Mutating an antibody against a bacterial BolA protein

The target was a bacterial transcriptional regulator of the BolA family, possibly a single domain of it. Its binding site combined a helical surface, neighboring strands and the loops around them.

Target sequence: MTTADIIIAKIKEQLPSAQIRATDLTGGGDHWQLVVRAAEFKGKGLIEQHQMIYRALGDMMRQEIHALSLDTKEA

Starting antibody Fv: VH: QVQLVESGGGLVQPGRSLRLSCAASGFIFIIYYMHWVRQVPGKGLEWVSGINPFVGNTVYADFVKGRFTIARDNAKNSLFLQMNSLRAEDTALYYCAKESFSTTSGYMYMDVWGQGTTVTVSS VL: AIQMTQSPSSLSASVGDRVTITCRTSQTSRRYLNWYQQKPGKAPKLLIYDASRLQSGVPSRFSGSGYGTDFTLTISSLQPEDFATYFCQQRYKALYAFGQGTKVEIK

Computed backbone of the complex, before any changes:
Amino acid sequence: MTTADIIIAKIKEQLPSAQIRATDLTGGGDHWQLVVRAAEFKGKGLIEQHQMIYRALGDMMRQEIHALSLDTKEA
Amino acid sequence: QVQLVESGGGLVQPGRSLRLSCAASGFIFIIYYMHWVRQVPGKGLEWVSGINPFVGNTVYADFVKGRFTIARDNAKNSLFLQMNSLRAEDTALYYCAKESFSTTSGYMYMDVWGQGTTVTVSS
Amino acid sequence: AIQMTQSPSSLSASVGDRVTITCRTSQTSRRYLNWYQQKPGKAPKLLIYDASRLQSGVPSRFSGSGYGTDFTLTISSLQPEDFATYFCQQRYKALYAFGQGTKVEIK
Repeated sequence: MTTADIIIAKIKEQLPSAQIRATDLTGGGDHWQLVVRAAEFKGKGLIEQHQMIYRALGDMMRQEIHALSLDTKEA
Repeated sequence: QVQLVESGGGLVQPGRSLRLSCAASGFIFIIYYMHWVRQVPGKGLEWVSGINPFVGNTVYADFVKGRFTIARDNAKNSLFLQMNSLRAEDTALYYCAKESFSTTSGYMYMDVWGQGTTVTVSS
Repeated sequence: AIQMTQSPSSLSASVGDRVTITCRTSQTSRRYLNWYQQKPGKAPKLLIYDASRLQSGVPSRFSGSGYGTDFTLTISSLQPEDFATYFCQQRYKALYAFGQGTKVEIK
């Protein structure tokens, strides 16, 4: 099970409708670009959309993920 | 207009403490990685510490680990550096920097810097 | 730990010269290499990100190239306002590093 698989699973656990493209920017499994399209973003601003992703990833943001670039939009 | 303004520098004796502040304006502070970078006289730029959005996870350069603490107050759009057990080699101009990313590639870079605040550690 | 070495450490050149500065890193980061310009008494200014992309407002005489561990900043026709120190910068794992700088002096 890859780090990308874990990231996708954690986001979908909180955002069941999410469609996610996860890109390992450096090849080291610690710098990620996430493109997330989710119906759960309806009515939510940029801060809230990003916060939802950070909460979904939880402790990974303190451990495995050293850098995160987010592109979030309502699906 | 995006702006970062550092303050809190000064002259202190070795072994003492100093707290730097950085006031941010013109952008959504809470969603960005923030950093302290210093420039020692006669040397180049040295990254000191960084702090991530929301969660506030912190990272430090080896030379300051255990002596400095980075913090952010997202409600006040402010970044801080608590510097304890100061040494002469900590004498530098300290910059606050905002780290953004390319929407195309996702790679990150420090796109906005303050003008810095000077810390002098001397007997 | 990230080791970054710029070459040369300093140079003097005439207006109109082509100037090339190199940056070698101890760790690979694909295109994760940025270049900053710092003029005396001023904060650093982003010139190039993602190894080769120009920041908005940067003149087209600046260009960057490289991938992995070897990177180059080129000024195709040096201008008087290009007197500055140039730094490369990499992010690797949880750490950040800057090159030691290259000082460019105009004759």

Binder residues carry H: for the heavy chain or L: for the light chain, and target residues have no prefix. Numbering runs sequentially along each chain. All structures and changes in binding were predicted by computer, and none was checked by measurement. Each mutant was built from and compared with the best design so far, called the parent.

The first mutant changed H:Ile30 to Thr in CDR-H1, where the isoleucine rested against helical Ile47. Scoring suggested much poorer binding, and the mutant had no reliable pose. A smaller, more polar side chain may have covered Ile47 less well in this parent, though one contact hardly explained such a drop.

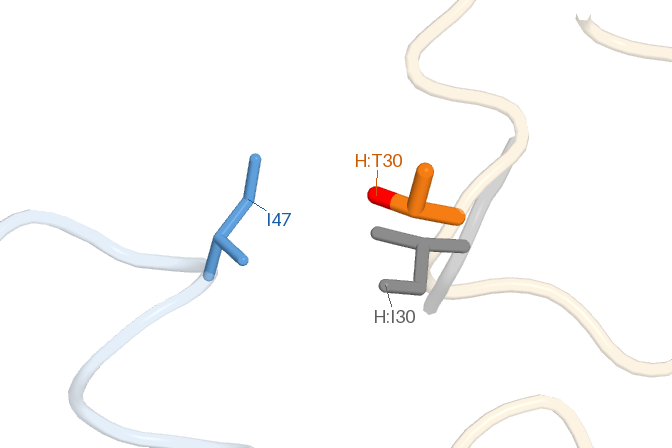
H:Ile30 to Thr overlaid on the parent's pose near Ile47, with the old side chain gray, the new one orange and the target blue. Each close-up shows one of several predicted models, with close polar atoms joined by dashes; the description keeps to bonds found in a majority of the models.

The next paired H:Tyr107 to Lys in CDR-H3 with L:Arg30 to Lys in CDR-L1. The tyrosine packed on Leu25 and hydrogen-bonded to its backbone, while the arginine bonded to the Asp24 backbone and lay against Thr26. Predicted affinity fell sharply. H:Lys107 found no lasting contact, L:Lys30 only grazed Gly28, and the pose shifted, trading several contacts elsewhere. Losing both holds on this stretch probably hurt, but their shares could not be separated.

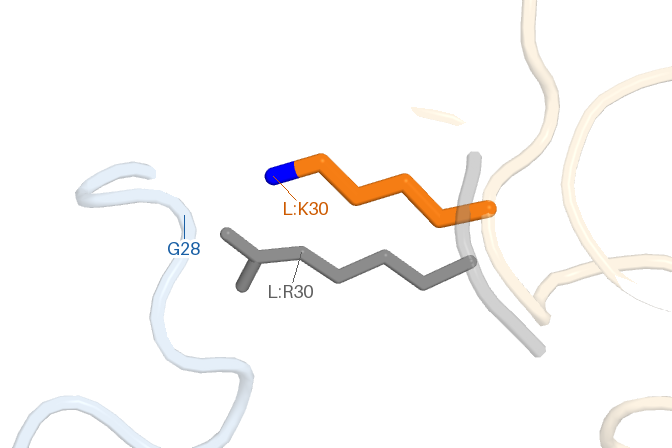
L:Arg30 to Lys near Gly28, with the parent overlaid on the new pose.

H:Phe101 to Lys altered a CDR-H3 residue that packed on strand residues Ser69 and Leu70. With the parent as the baseline, it was predicted to lower affinity greatly. No dependable pose emerged. A flexible, charged chain was probably a poor substitute for a flat ring against the strand.

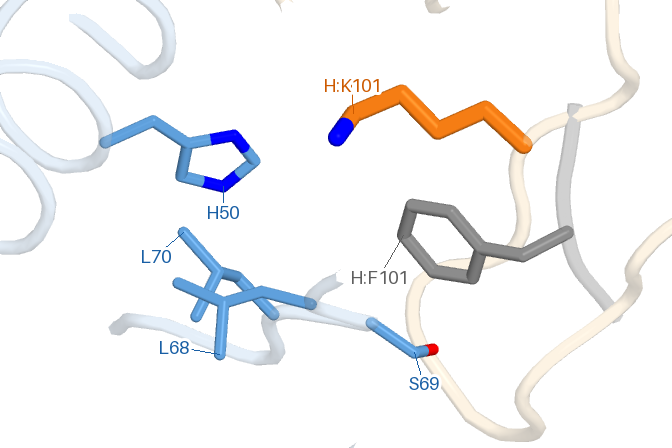
H:Phe101 to Lys beside His50, Leu68, Ser69 and Leu70.

H:Phe101 to Tyr addressed the same contact with Ser69 and Leu70. Scoring suggested better binding, and this mutant became the parent. Tyrosine kept the packing and added a hydrogen bond to the Leu70 backbone, while H:Met108 settled against Ala67 and Leu68. The gain likely came from retaining the ring while giving a backbone polar group a partner.

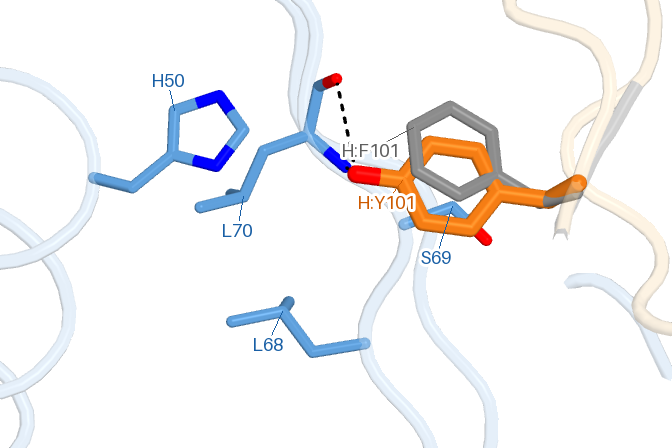
H:Phe101 to Tyr beside His50, Leu68, Ser69 and Leu70.

H:Tyr101 to Met then replaced the ring that packed on Ser69 and bonded to Leu70. The computed affinity dropped steeply. Methionine still touched Ser69 but lost Leu70 entirely, and L:Lys93 lost its backbone bond to His31, although a few contacts formed elsewhere. Hydrophobic character alone seemed insufficient here.

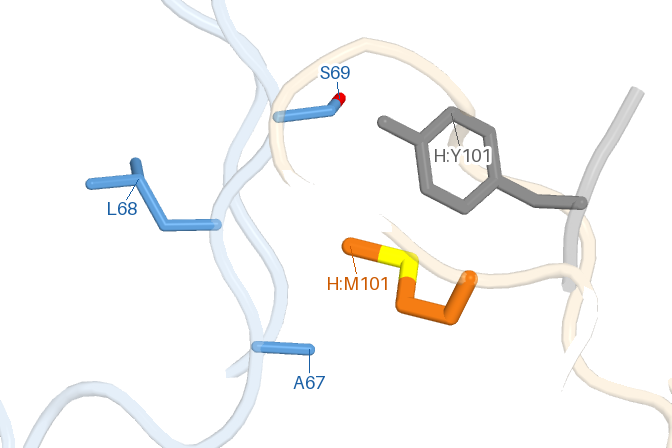
H:Tyr101 to Met near Ala67, Leu68 and Ser69, with the parent overlaid on the new pose.

Another mutant combined H:Ile31 to Val in CDR-H1 with H:Asn57 to Leu in CDR-H2. The isoleucine covered Leu46 and Ile47, and the asparagine lay against Arg62. Relative to the parent, modelled affinity was far lower. Leucine still packed on Arg62, but valine only brushed Ile47. Reduced coverage of the hydrophobic helix patch was a plausible cause, though neither mutation was tested alone.

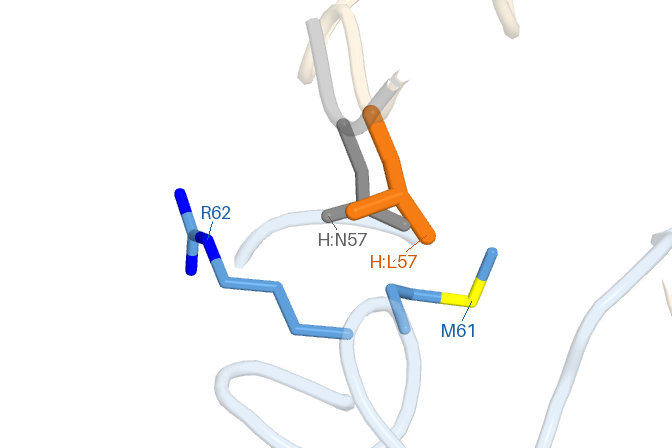
H:Asn57 to Leu near Met61 and Arg62.

H:Tyr101 to Phe came with H:Met108 to Tyr, both in CDR-H3. The old residues held adjoining parts of one strand, H:Tyr101 at Ser69 and Leu70, and H:Met108 at Ala67 and Leu68. Scoring pointed to much weaker binding, with no trustworthy pose. Phenylalanine could not make the Leu70 hydrogen bond, but it had fitted in the starting design, so crowding by the rigid H:Tyr108 may also have contributed.

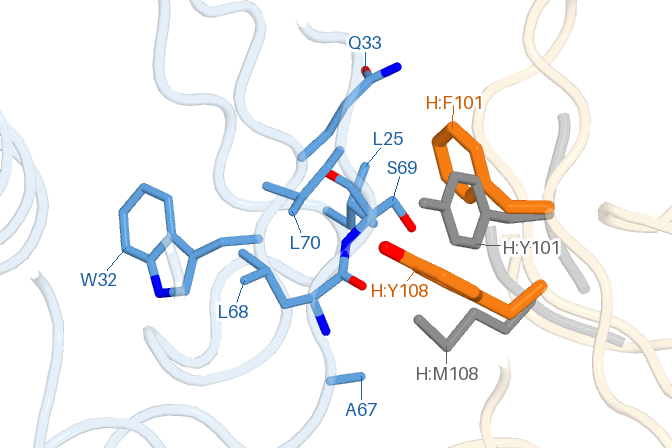
H:Tyr101 to Phe and H:Met108 to Tyr overlaid on the parent's pose near Ala67, Leu68, Ser69 and Leu70.

L:Ala94 to Gly removed a methyl group in CDR-L3, where alanine packed on His66 and bonded to it through its own backbone. Predicted affinity stayed about level, so the parent was kept. Glycine only skimmed Asp30 and His66, and other light-chain contacts with His31 disappeared. New heavy-chain hydrogen bonds to Tyr54 and Gln33 may have compensated.

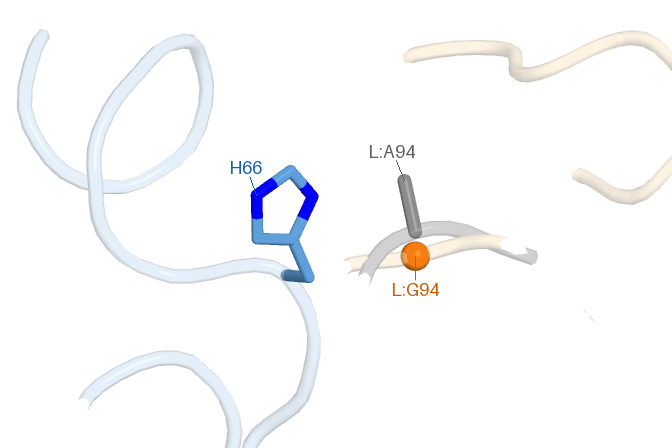
L:Ala94 to Gly beside His66.

H:Phe54 to Gln in CDR-H2 was joined by L:Arg91 to Thr in CDR-L3. The phenylalanine lay across Ile47, His50, Gln51 and Tyr54, while the arginine packed on His31 and Ala67 and bonded to the His66 backbone. Against the parent, the pair was predicted to reduce affinity severely. The pose was uncertain. Glutamine lacked the broad nonpolar face and threonine lacked the reach, so either could have been responsible.

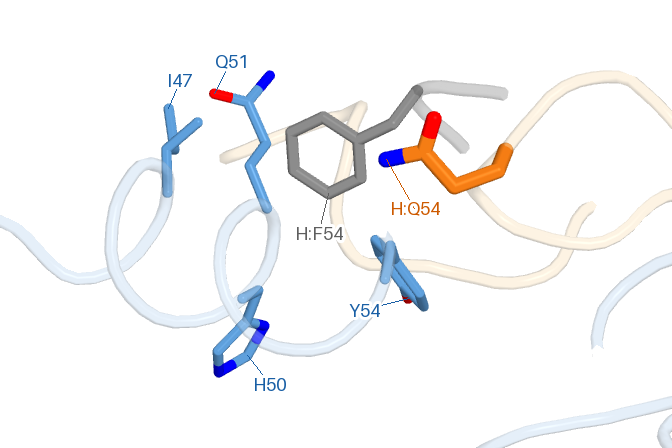
H:Phe54 to Gln near Ile47, His50, Gln51 and Tyr54.

H:Phe54 to Pro changed only the ring lying along that helix. Scoring suggested far poorer binding, and no convincing pose was found. Proline was probably too compact to span successive helical turns, and its constrained backbone may have distorted CDR-H2.

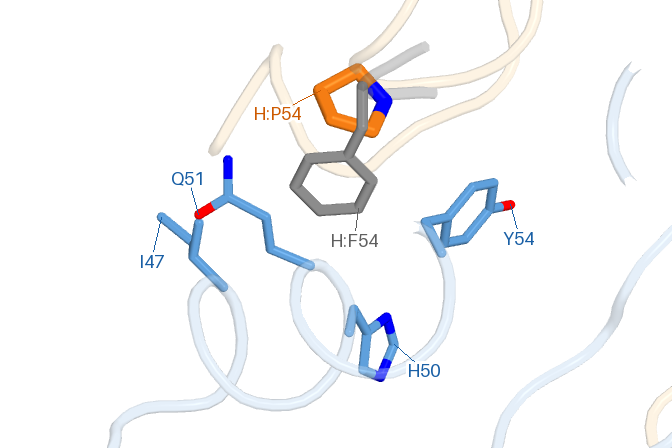
H:Phe54 to Pro overlaid on the parent's pose near Ile47, His50, Gln51 and Tyr54.

H:Tyr33 to Glu in CDR-H1 was tried with L:Arg30 to Lys. The tyrosine hydrogen-bonded to the Leu68 backbone, and the arginine contacted Asp24 and Thr26. Computed affinity fell a long way, and the binder could not be placed reliably. Glutamate is shorter than tyrosine and normally cannot donate a hydrogen bond, which offered one explanation, although the lysine's role remained unresolved.

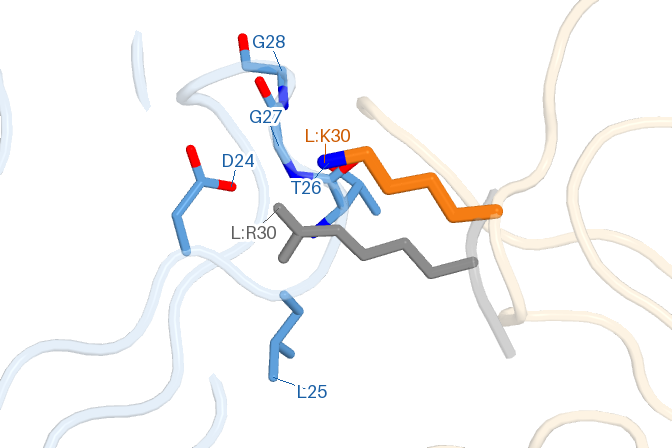
L:Arg30 to Lys overlaid on the parent's pose near Asp24, Leu25 and Thr26.

H:Ser105 to Asp put a negative charge on a CDR-H3 residue that only grazed Leu25 and Gln33. It was predicted to hold affinity near the parent's baseline and was not carried forward. Aspartate made the same glancing contacts, suggesting a peripheral position where the charge could remain in water.

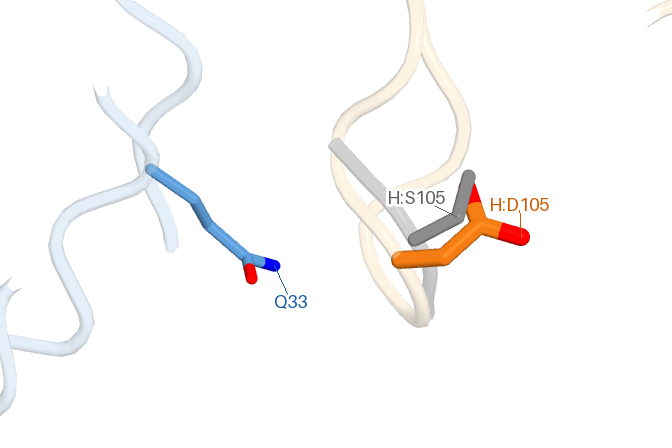
H:Ser105 to Asp near Gln33.

L:Arg30 to Phe replaced the side chain that bonded to Asp24 and rested on Thr26. Scoring suggested essentially unchanged binding, and the parent stayed. The ring packed on Leu25 and Thr26, and several contacts rearranged elsewhere. Added packing may have offset the missing hydrogen bond.

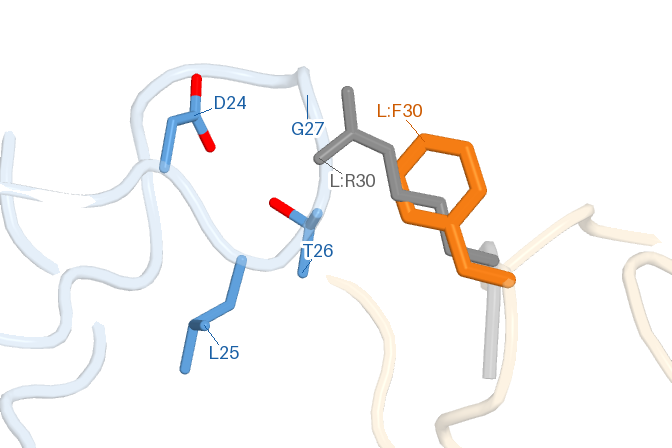
L:Arg30 to Phe beside Asp24, Leu25, Thr26 and Gly27.

H:Tyr101 to Val returned to the contact with Ser69 and Leu70. Predicted affinity declined heavily, and the model gave no secure pose. Short, branched valine probably could not reach across the strand. Together with lysine and methionine, it suggested that this position favored an aromatic ring.

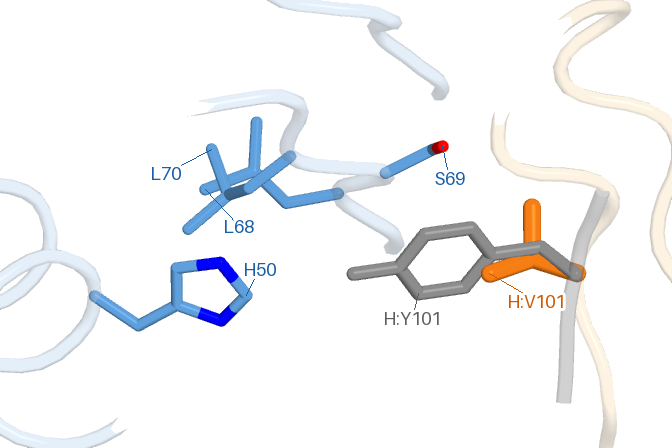
H:Tyr101 to Val near His50, Leu68, Ser69 and Leu70.

L:Arg30 to Lys was next combined with L:Tyr32 to Phe, both in CDR-L1. The arginine contacted Asp24 and Thr26, while the tyrosine packed on Thr26 and His31 and hydrogen-bonded to the latter. Modelled affinity remained about at baseline, leaving the parent in place. Both hydrogen bonds vanished, but lysine kept Thr26, phenylalanine kept His31, and L:Ser29 gained contact with Thr26. This tolerance suggested that H:Tyr107 to Lys and H:Tyr33 to Glu had mattered more in the earlier pairs.

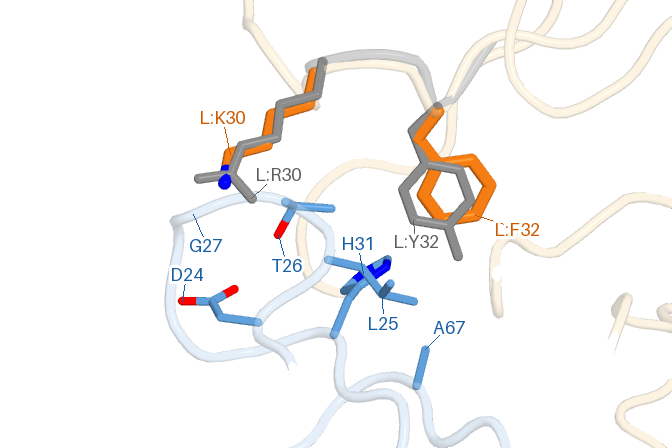
L:Arg30 to Lys and L:Tyr32 to Phe near Asp24, Thr26 and His31.

H:Asn52 to Gln in CDR-H2 accompanied L:Tyr92 to Met in CDR-L3. The old residues made only faint contact, with Met61 and His31 respectively. Scoring suggested stronger binding, and the double mutant became the parent. Glutamine, longer by one methylene, reached the Met61 backbone with a hydrogen bond, while L:Met92 still only brushed His31. That bond was a plausible source of the gain, but no mutant separated the two mutations.

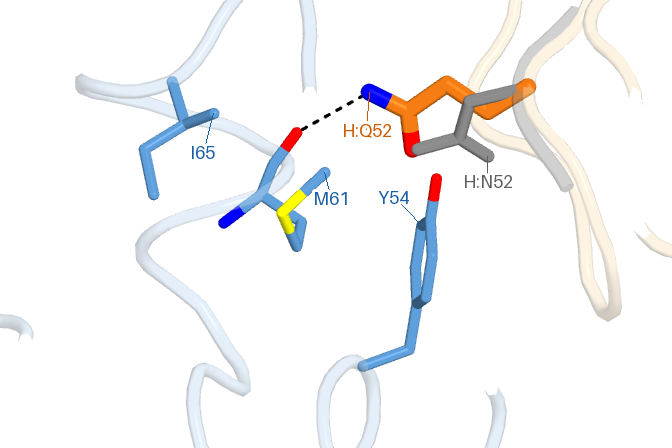
H:Asn52 to Gln near Tyr54, Met61 and Ile65.

H:Ile30 to Thr reappeared alongside H:Asn57 to Phe, at residues touching Ile47 and Arg62 respectively. Predicted affinity barely moved, and the parent was retained. Threonine packed on Ile47 this time, phenylalanine covered Met61 and Arg62, and H:Gln52 also packed on Met61. The extra packing or the changed parent may have cushioned the threonine, whose earlier penalty appeared to depend on context.

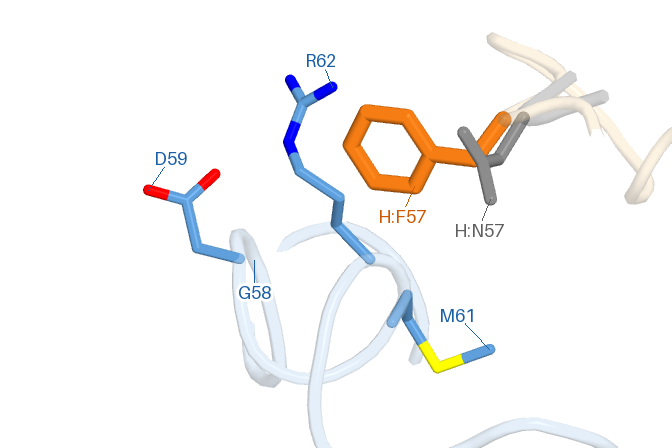
H:Asn57 to Phe near Gly58, Asp59, Met61 and Arg62.

H:Phe54 to Tyr was paired with L:Lys93 to Arg in CDR-L3. In this parent, the phenylalanine packed on His50, Gln51 and Tyr54, while the lysine touched His66 and made a backbone bond to His31. The pair was predicted to lower affinity from that baseline and was dropped. Tyrosine added Ile47 packing and a hydrogen bond to His50, and arginine kept the His31 bond but traded His66 for Asp30. Meanwhile, H:Ile31 lost Leu46 and H:Pro53 lost Tyr54. Disturbed helix packing may have outweighed the new contacts, though neither mutation could be singled out.

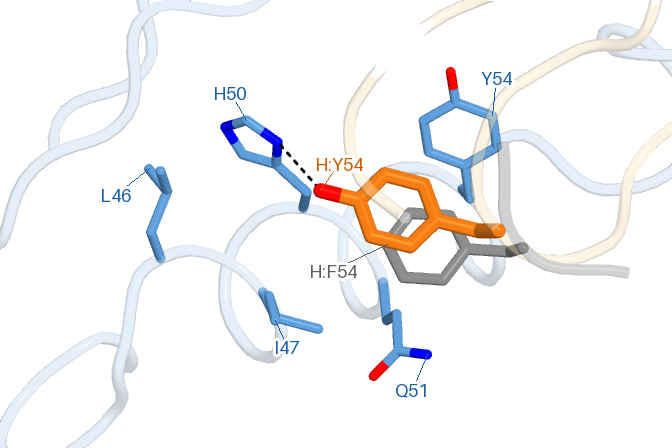
H:Phe54 to Tyr near Leu46, Ile47, His50, Gln51 and Tyr54.

The best design overall carried H:Phe101 to Tyr, H:Asn52 to Gln and L:Tyr92 to Met. It was predicted to bind far better than the starting antibody, with a confidently modelled interface.

Final antibody Fv: VH: QVQLVESGGGLVQPGRSLRLSCAASGFIFIIYYMHWVRQVPGKGLEWVSGIQPFVGNTVYADFVKGRFTIARDNAKNSLFLQMNSLRAEDTALYYCAKESYSTTSGYMYMDVWGQGTTVTVSS VL: AIQMTQSPSSLSASVGDRVTITCRTSQTSRRYLNWYQQKPGKAPKLLIYDASRLQSGVPSRFSGSGYGTDFTLTISSLQPEDFATYFCQQRMKALYAFGQGTKVEIK

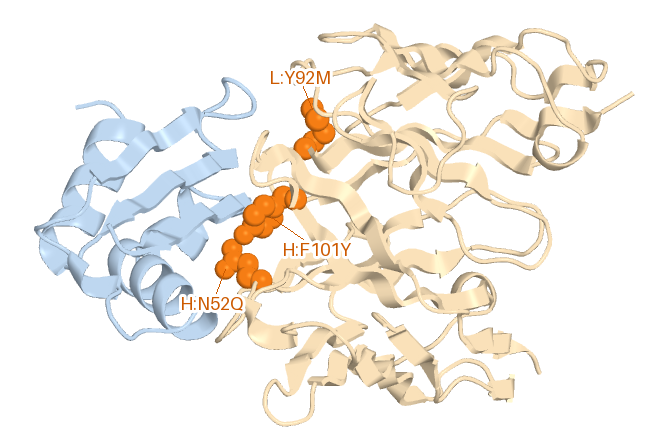
The final complex, with the target pale blue, the binder pale orange and side chains differing from the start as orange spheres.

Taken together, the predictions favored nonpolar cover for the helix running through Leu46, Ile47 and Tyr54, supplied by H:Ile28, H:Ile30, H:Ile31, H:Pro53 and H:Phe54. Along the strand from Ala67 to Leu70, they favored tyrosine at H:101, with H:Met108 packing beside it. Side chains that reached the target's backbone were a recurring feature: H:Tyr101 at Leu70, H:Tyr33 at Leu68, H:Tyr107 at Leu25, H:Gln52 at Met61 and L:Arg91 at His66. Apart from H:101, those positions were changed only in pairs, so their individual importance was less certain.

The predictions left room for variation at H:105, L:30, L:32 and L:94. They argued against nonaromatic residues at H:101 and proline at H:54 and, more tentatively, against shrinking the isoleucines on the helix or replacing the backbone-bonding tyrosines with charged residues. They favored new hydrogen bonds where the surrounding packing stayed intact.